# Substitutions in an antibody Fv against a beta-glucosidase

The target is a beta-glucosidase from Chloroflexota, or possibly one domain of it.

Target sequence: MHNIGLNAYRFSVSWPRVLPTGRQQVNTKGLDFYDRLVDELLKYDIQPALTLYHWDLPEALQQRGGWKVRETAYAFAEYADLLSRQLGDRVKWWMTLNEP

Starting antibody Fv: VH: QVQLVQSGAEVKKPGASVKVSCKASGYSFDYIIISWVRQAPGQGIEWMGWIFSSIGITNYAQKVQGRVTMTTDRSTSTAYMDLRSLRSDDTAVYYCARDSFVSIPGGLPYEVLDVWGQGTTVTVSS VL: DVVMTQSPLSLPVTLGQPASISCRSSQSLVDSDGNTNLNWFQQRPGQSPRRLIYKASNRDSGVPDRFSGSGSGTDFTLKISRVEAEDVGFYYCMQDLQDPLTFGGGTKVEIK

A model of the two together, with the target as the first chain:
Amino acid sequence: MHNIGLNAYRFSVSWPRVLPTGRQQVNTKGLDFYDRLVDELLKYDIQPALTLYHWDLPEALQQRGGWKVRETAYAFAEYADLLSRQLGDRVKWWMTLNEP
Amino acid sequence: QVQLVQSGAEVKKPGASVKVSCKASGYSFDYIIISWVRQAPGQGIEWMGWIFSSIGITNYAQKVQGRVTMTTDRSTSTAYMDLRSLRSDDTAVYYCARDSFVSIPGGLPYEVLDVWGQGTTVTVSS
Amino acid sequence: DVVMTQSPLSLPVTLGQPASISCRSSQSLVDSDGNTNLNWFQQRPGQSPRRLIYKASNRDSGVPDRFSGSGSGTDFTLKISRVEAEDVGFYYCMQDLQDPLTFGGGTKVEIK
Repeated sequence: MHNIGLNAYRFSVSWPRVLPTGRQQVNTKGLDFYDRLVDELLKYDIQPALTLYHWDLPEALQQRGGWKVRETAYAFAEYADLLSRQLGDRVKWWMTLNEP
Repeated sequence: QVQLVQSGAEVKKPGASVKVSCKASGYSFDYIIISWVRQAPGQGIEWMGWIFSSIGITNYAQKVQGRVTMTTDRSTSTAYMDLRSLRSDDTAVYYCARDSFVSIPGGLPYEVLDVWGQGTTVTVSS
Repeated sequence: DVVMTQSPLSLPVTLGQPASISCRSSQSLVDSDGNTNLNWFQQRPGQSPRRLIYKASNRDSGVPDRFSGSGSGTDFTLKISRVEAEDVGFYYCMQDLQDPLTFGGGTKVEIK
């Protein structure tokens, strides 16, 4: 990655920390943590670079078949939408996978 | 508005391969599932599989397992379906379709196969 | 796999009259959230399929109100209250409860 006069910090969001079952019920404390992290990075002129998925499939979804069933793909779309709506005004760099 | 535009018709011999493209426009490609289906002449519709565009995870129908590879190119918002070892009974119109999407704020992905490409005719003959 | 069975296979109708198409699934299409995972598609001659109905009874945007879907569990019906000339074509039910997605065999609607 080339620095073009900007500092950036890459971090992964934990899907189960935001949506404990993978869908529907938001853990507001988990979401608030990432919201404050983004604000703190911008306060120091550091650009947030957010990774949505880091091999952290919520256990409830894993038990119902994981990525073998279409529900999991729909749940991920719901999760990405939630984060985009909550953080999209401030986060401009989005990644779906965090490559090792 | 939202469109899926597919590559043109193909004529192939048995044993060859075909790769059909499906270019998405009018919405974000990163958080969608693209399904592929086919329809043989005078026949019903058969689902072939799906790919989750940004993660690259796939699920293939048993009938084509081992002969199909689905991929995406995020830089061009394009999905691909590569079918190998073609047989005459692979002659069909191949469609891509949007299986779910992120573009509806606050909504659950209830909209399975709501947007279809125009179809790609693949003819397999000697 | 979930088997989807449609009847009739061919449905000649008089213009302006109602039409009804049946679809039966080999198992319940109700998921753990209580949604009924049944869709109806229209395919006009020479065109791609177009979704008409999702979740058994919800019309897609732009679908005329003469189309309605009903049913639950394993038995479903698509109704056209007054058939118009543009309604000619094939109609398919499809389940999206589980992979593989499976379609009914289709019903050809034509004006007699």

The site is largely helical, running from Arg70 through Tyr74 and Phe76 to Ala80, with Arg23 and Trp67 in loops. Target residues have no prefix, while H: and L: mark the antibody's heavy and light chains, each numbered sequentially. All structures and outcomes here are computed from modelled interfaces, not measured.

## 1. H:F52N, H:D99N and L:L101F

Predicted affinity is lower than for the starting design, and no reliable pose emerges. Originally, H:Phe52 in CDR-H2 lies against Phe76, H:Asp99 in CDR-H3 forms a salt bridge with Arg70 and a hydrogen bond with Tyr74, and L:Leu101 rests on Arg70. The asparagines remove a ring and a charge, and either loss could matter.

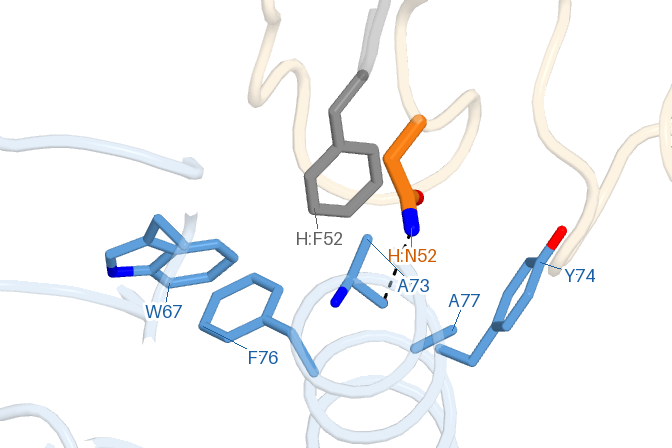
H:F52N is shown near Trp67 and Phe76, with the old side chain gray, the new one orange and target residues blue. Only one of the repeated predictions is pictured each time, with dashes for its possible hydrogen bonds; the discussion ignores those that don't recur across predictions.

## 2. H:Y31G, H:W50L and H:D99Y

This design scores below the start. Glycine deletes the CDR-H1 ring that meets Ala80, tyrosine removes the charge facing Arg70, and leucine replaces a tryptophan that only grazes the helix. The new pose is uncertain, so the cause remains open.

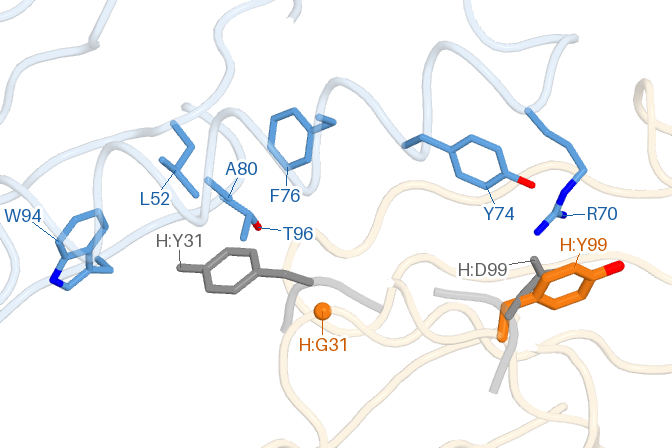
H:D99Y and H:Y31G are shown with Arg70, Tyr74 and Ala80.

## 3. H:S54A, H:I57V and H:I104P

The modelled interface improves greatly. In CDR-H2, H:Ser54 hardly reaches Thr96, whereas alanine sits against Phe76 and makes a backbone hydrogen bond to Thr96. H:Val57 keeps the Trp67 contact, and H:Pro104 in CDR-H3 has no steady partner.

The pose shifts, bringing H:Tyr31 onto Phe76 and Ala77, and H:Trp50 onto Val69. A small nonpolar side chain may settle better against this hydrophobic patch, although no substitution is tested alone. All three are carried forward.

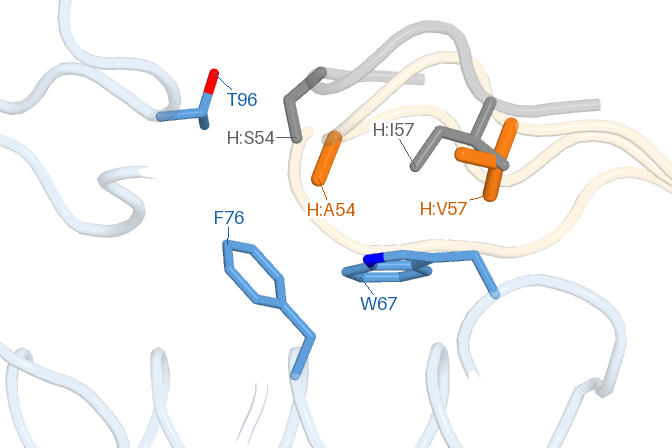
H:S54A and H:I57V are shown with Trp67, Phe76 and Thr96.

## 4. H:Y31V, H:I33W and H:I55Q

These substitutions are expected to reduce affinity relative to design 3, the best design so far. H:Val31 loses Ala77 and Ala80, H:Trp33 leaves Arg70 and Tyr74, and polar H:Gln55 trades the aromatic cluster of Tyr53, Trp67 and Phe76 for Trp55. The shifted pose adds a salt bridge from framework H:Arg74 to Glu99, apparently too little compensation.

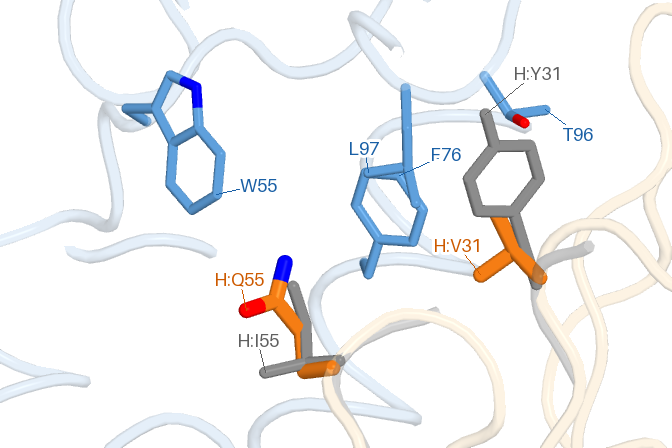
H:Y31V and H:I55Q are shown with Trp55 and Phe76, the old binder overlaid on the new pose.

## 5. H:W50F, H:Y110V and L:D99Y

Predicted affinity is much lower than for design 3. The smaller H:Phe50 gives up Val69 and Arg70, and H:Val110 gives up Tyr74 and Ala77. In CDR-L3, L:Tyr99 hydrogen-bonds to Arg70 but cannot preserve the salt bridge. The antibody also moves, drawing H:Tyr31 off Phe76 and Ala77.

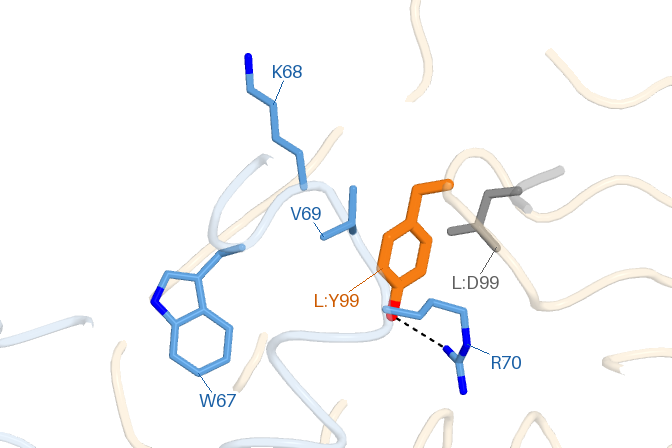
L:D99Y is shown with Val69 and Arg70.

## 6. H:I33F, H:F52W and H:Y110V

The design scores far below design 3 and cannot be placed with confidence. H:Ile33 and H:Phe52 both lie against Ala73 beforehand, so larger rings may crowd the helix. Valine also removes the CDR-H3 ring that covers Tyr74 and Ala77.

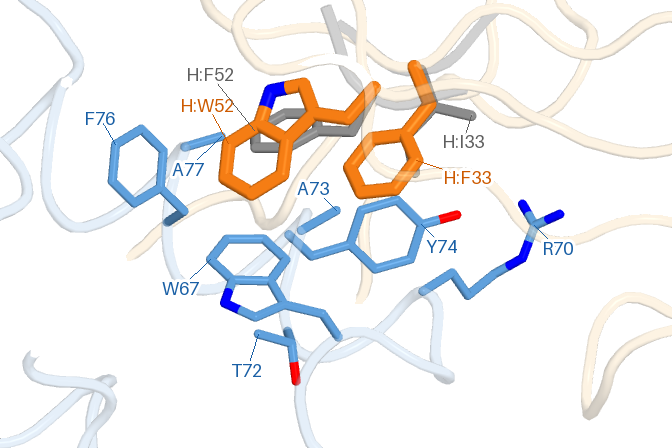
H:F52W and H:I33F are overlaid on the earlier pose near Ala73, Tyr74 and Phe76.

## 7. H:A54V, H:V112A and L:D99Y

The modelled interface deteriorates sharply from design 3. H:Val54 loses the Phe76 packing and Thr96 hydrogen bond, suggesting little room for branching. H:Ala112 stays marginal, like the valine it replaces. Tyrosine again sacrifices the light chain's salt bridge to Arg70, and a shift in pose strips contacts from H:Tyr31.

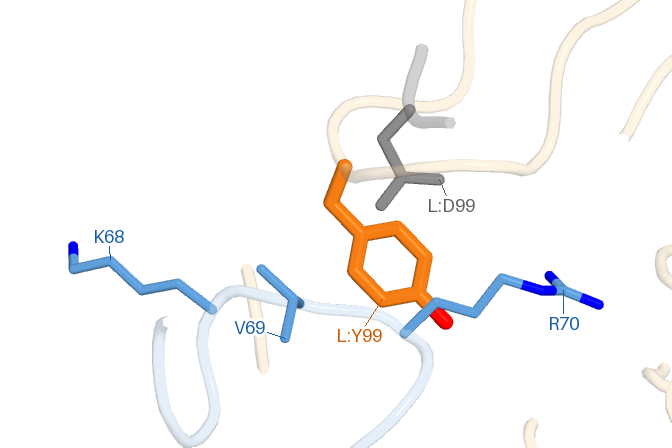
L:D99Y is shown with Lys68, Val69 and Arg70.

## 8. H:I33P, H:F101R and L:D60S

Predicted affinity is higher than for design 3. H:Pro33 in CDR-H1 keeps Tyr74 but releases Arg70 and Ala73. H:Arg101 loses phenylalanine's packing against Ala77, Glu78 and Asp81, and CDR-L2 position 60 has no stable contact either way.

Elsewhere, H:Val102 gains Tyr74 and H:Val112 gains Arg70. CDR-H3 may therefore sit better, but the substituted residues' own contacts do not explain the gain. All three are kept, making this the best design so far.

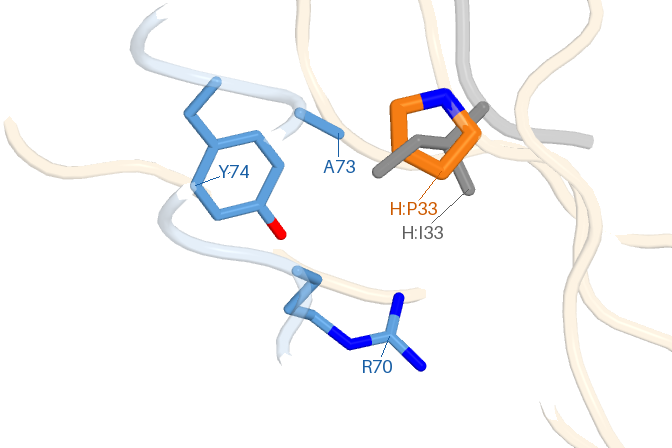
H:I33P is shown with Arg70, Ala73 and Tyr74.

## 9. H:Y31G, H:P104S and L:D99E

This combination is expected to reduce affinity greatly from design 8. H:Tyr31 spans Phe76, Ala77 and Ala80, whereas glycine merely brushes Ala77. H:Ser104 loses the contact that proline now makes with Arg85. Since L:Glu99 retains the Arg70 salt bridge, lost packing seems the likelier cause.

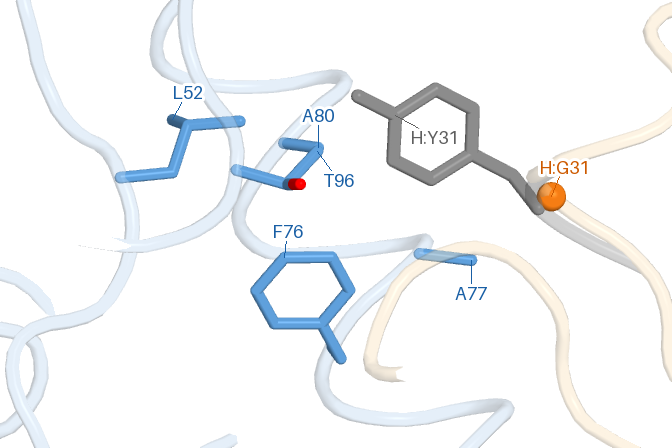
H:Y31G is shown with Phe76, Ala77 and Ala80.

## 10. H:F52I, H:N59G and H:P104F

The result scores far below design 8. H:Ile52 still reaches Trp67, Ala73 and Phe76, but glycine removes H:Asn59's hydrogen bond to the Trp67 backbone and its contact with Lys68. H:Phe104 exchanges Arg85 for Gln24 and Glu78. The pose shifts, perhaps partly because CDR-H2 loses a polar anchor.

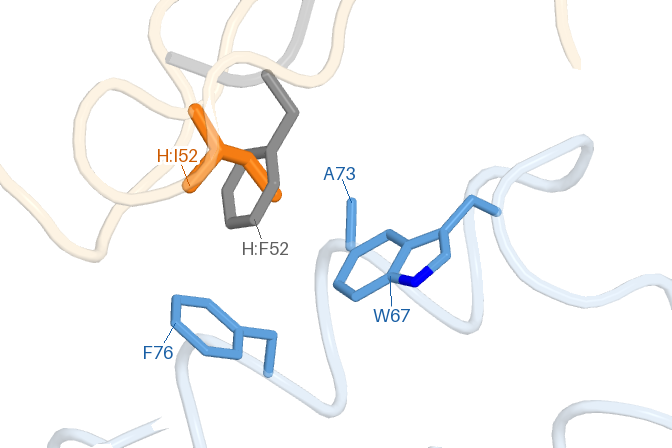
H:F52I is shown with Trp67, Ala73 and Phe76.

## 11. H:Y31D, H:V112M and L:S32T

Predicted affinity is far lower than for design 8, with no dependable pose. Aspartate would bring a charge to nonpolar Phe76, Ala77 and Ala80, a plausible penalty. Methionine also lengthens the side chain beside Arg70, while threonine replaces a CDR-L1 serine that only skims Arg64.

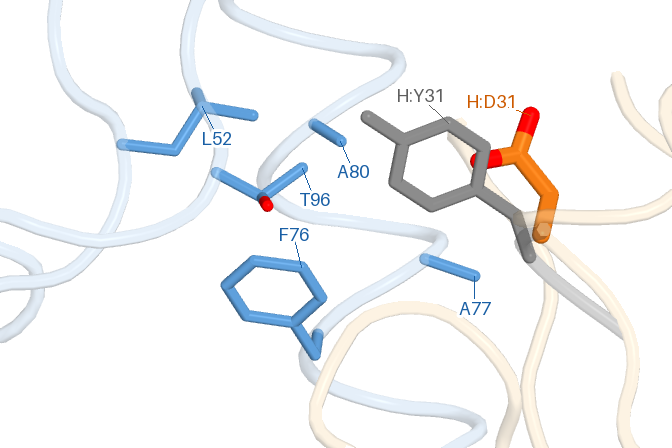
H:Y31D is overlaid on the earlier pose near Phe76, Ala77 and Ala80.

## 12. H:Y31R, L:D99E and L:L101H

Against design 8, the modelled interface deteriorates markedly. H:Arg31 gains a salt bridge with Asp81 and a hydrogen bond to Ser84, but abandons Phe76 and Ala77. L:His101 adds a hydrogen bond to Arg70, while L:Glu99 loses its salt bridge there. The new polar contacts seem not to repay these losses.

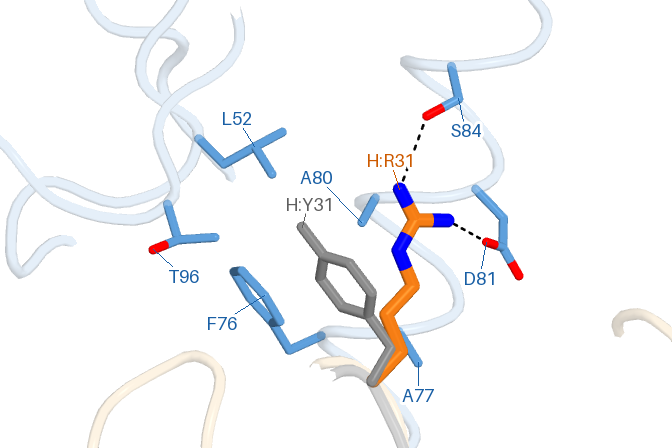
H:Y31R is shown with Phe76, Ala80, Asp81 and Ser84.

## 13. H:P33L, H:F52V and L:D99E

This design scores below design 8. H:Leu33 trades Tyr74 for Arg70 and Ala73, and the shorter H:Val52 loses Trp67 and Phe76. L:Glu99 keeps the Arg70 salt bridge and adds packing and a hydrogen bond to its backbone, so thinner coverage of the target's aromatic rings is the more plausible explanation.

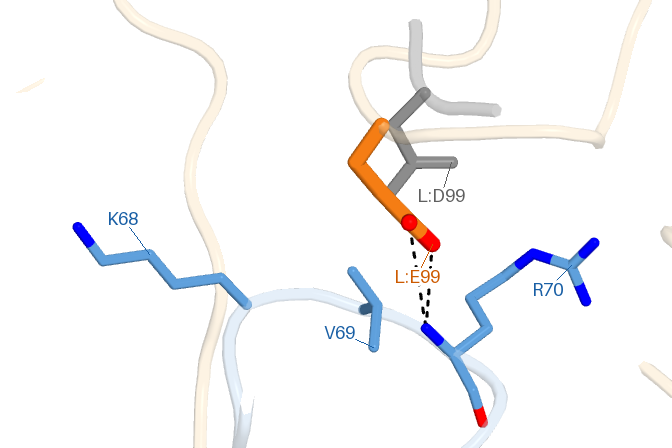
L:D99E is shown with Lys68, Val69 and Arg70.

## 14. H:P33V, H:W50D and H:N59Y

Predicted affinity is lower than for design 8. H:Asp50 forms a salt bridge with Arg70 in place of tryptophan's broad contact with Val69, Arg70 and Ala73. H:Tyr59 hydrogen-bonds to the backbone of Trp67 and Lys68, but H:Val33 only grazes Tyr74. Lost packing may again outweigh added polar bonds.

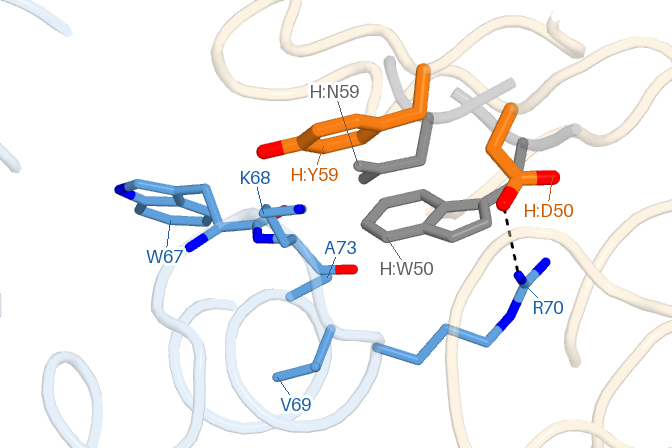
H:W50D and H:N59Y are shown with Trp67, Lys68 and Arg70.

## 15. H:Y31F, H:F52H and H:N59D

The substitutions are expected to reduce affinity substantially from design 8. H:Phe31 lacks tyrosine's hydroxyl, H:His52 would offer Trp67 and Phe76 a more polar ring, and H:Asp59 lacks the amide that can donate a hydrogen bond to the Trp67 backbone. Without a trustworthy pose, these explanations stay tentative.

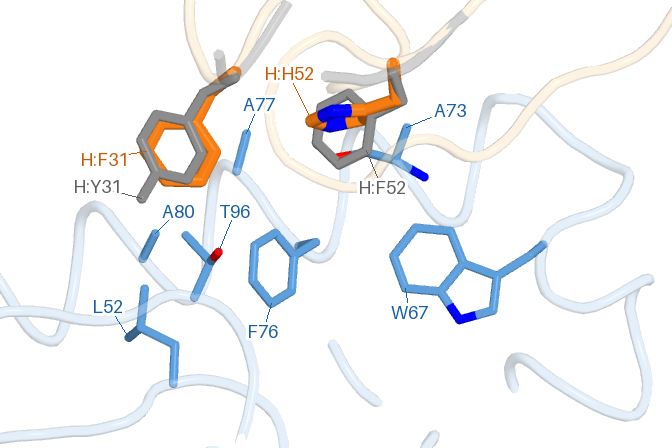
H:Y31F and H:F52H are overlaid on the earlier pose near Trp67, Phe76 and Ala80.

## 16. H:F52R, H:I55P and H:Y110L

This design scores far below design 8, and its placement is unresolved. Arginine would introduce charge beside Trp67 and Phe76, proline may distort CDR-H2 where isoleucine meets the same rings, and leucine removes aromatic packing against Tyr74.

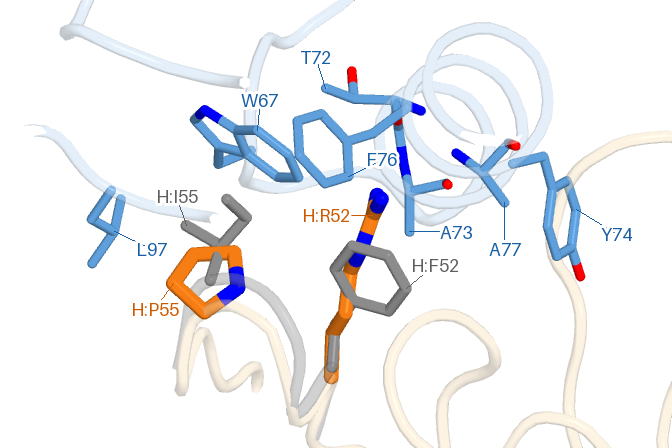
H:I55P and H:F52R are overlaid on the earlier pose near Trp67, Ala73 and Phe76.

## 17. H:V102P, H:P104Y and H:P105I

Predicted affinity is essentially unchanged from design 8, so these CDR-H3 substitutions are not kept. H:Pro102 retains Ala77 but loses Tyr74, H:Tyr104 moves from Arg85 to Asp81, and H:Ile105 leaves Glu78. The salt bridge from L:Asp33 to Arg23 also disappears, suggesting that these contacts are dispensable or offset.

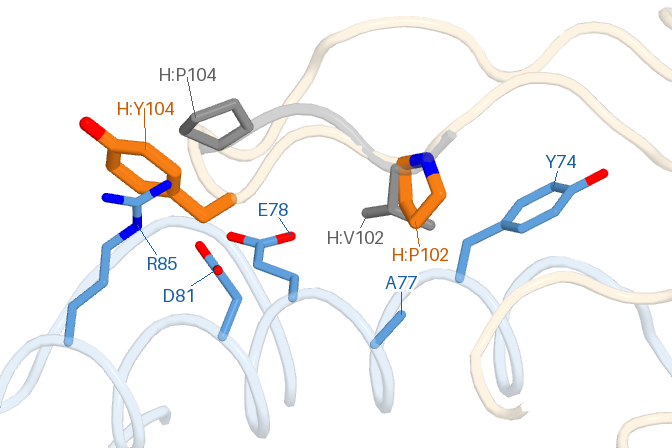
H:P104Y and H:V102P are shown with Tyr74, Ala77, Asp81 and Arg85.

## What the predictions favor

Design 8 is the best overall, carrying H:S54A, H:I57V, H:I104P, H:I33P, H:F101R and L:D60S. Its predicted affinity is far higher than the starting design's, and its interface is modelled with moderate confidence.

Final sequence: VH: QVQLVQSGAEVKKPGASVKVSCKASGYSFDYIPISWVRQAPGQGIEWMGWIFSAIGVTNYAQKVQGRVTMTTDRSTSTAYMDLRSLRSDDTAVYYCARDSRVSPPGGLPYEVLDVWGQGTTVTVSS VL: DVVMTQSPLSLPVTLGQPASISCRSSQSLVDSDGNTNLNWFQQRPGQSPRRLIYKASNRSSGVPDRFSGSGSGTDFTLKISRVEAEDVGFYYCMQDLQDPLTFGGGTKVEIK

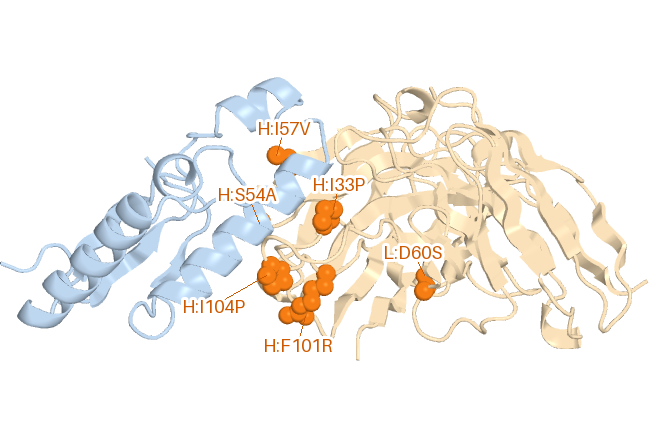
The final complex is shown with the target pale blue, the binder pale orange and the substituted side chains as orange spheres.

The predictions favor broad hydrophobic coverage of the helix and neighbouring Trp67. Aromatic H:Tyr31, H:Trp50 and H:Phe52 carry much of it, supported by aliphatic H:Ile55 and H:Val57, small H:Ala54 against Phe76 and compact H:Pro33 against Tyr74. They also favor acidic H:Asp99 and L:Asp99 around Arg70, and a hydrogen-bond donor such as H:Asn59 at the Trp67 backbone. Heavy-chain positions 102, 104 and 105 appear more tolerant.

Because the substitutions come in groups, each preference is an inference. On that basis, the predictions argue against shrinking or charging the aromatic residues, adding bulk at heavy-chain positions 33 and 54, neutralizing the acids beside Arg70, or giving up nonpolar packing for a new salt bridge.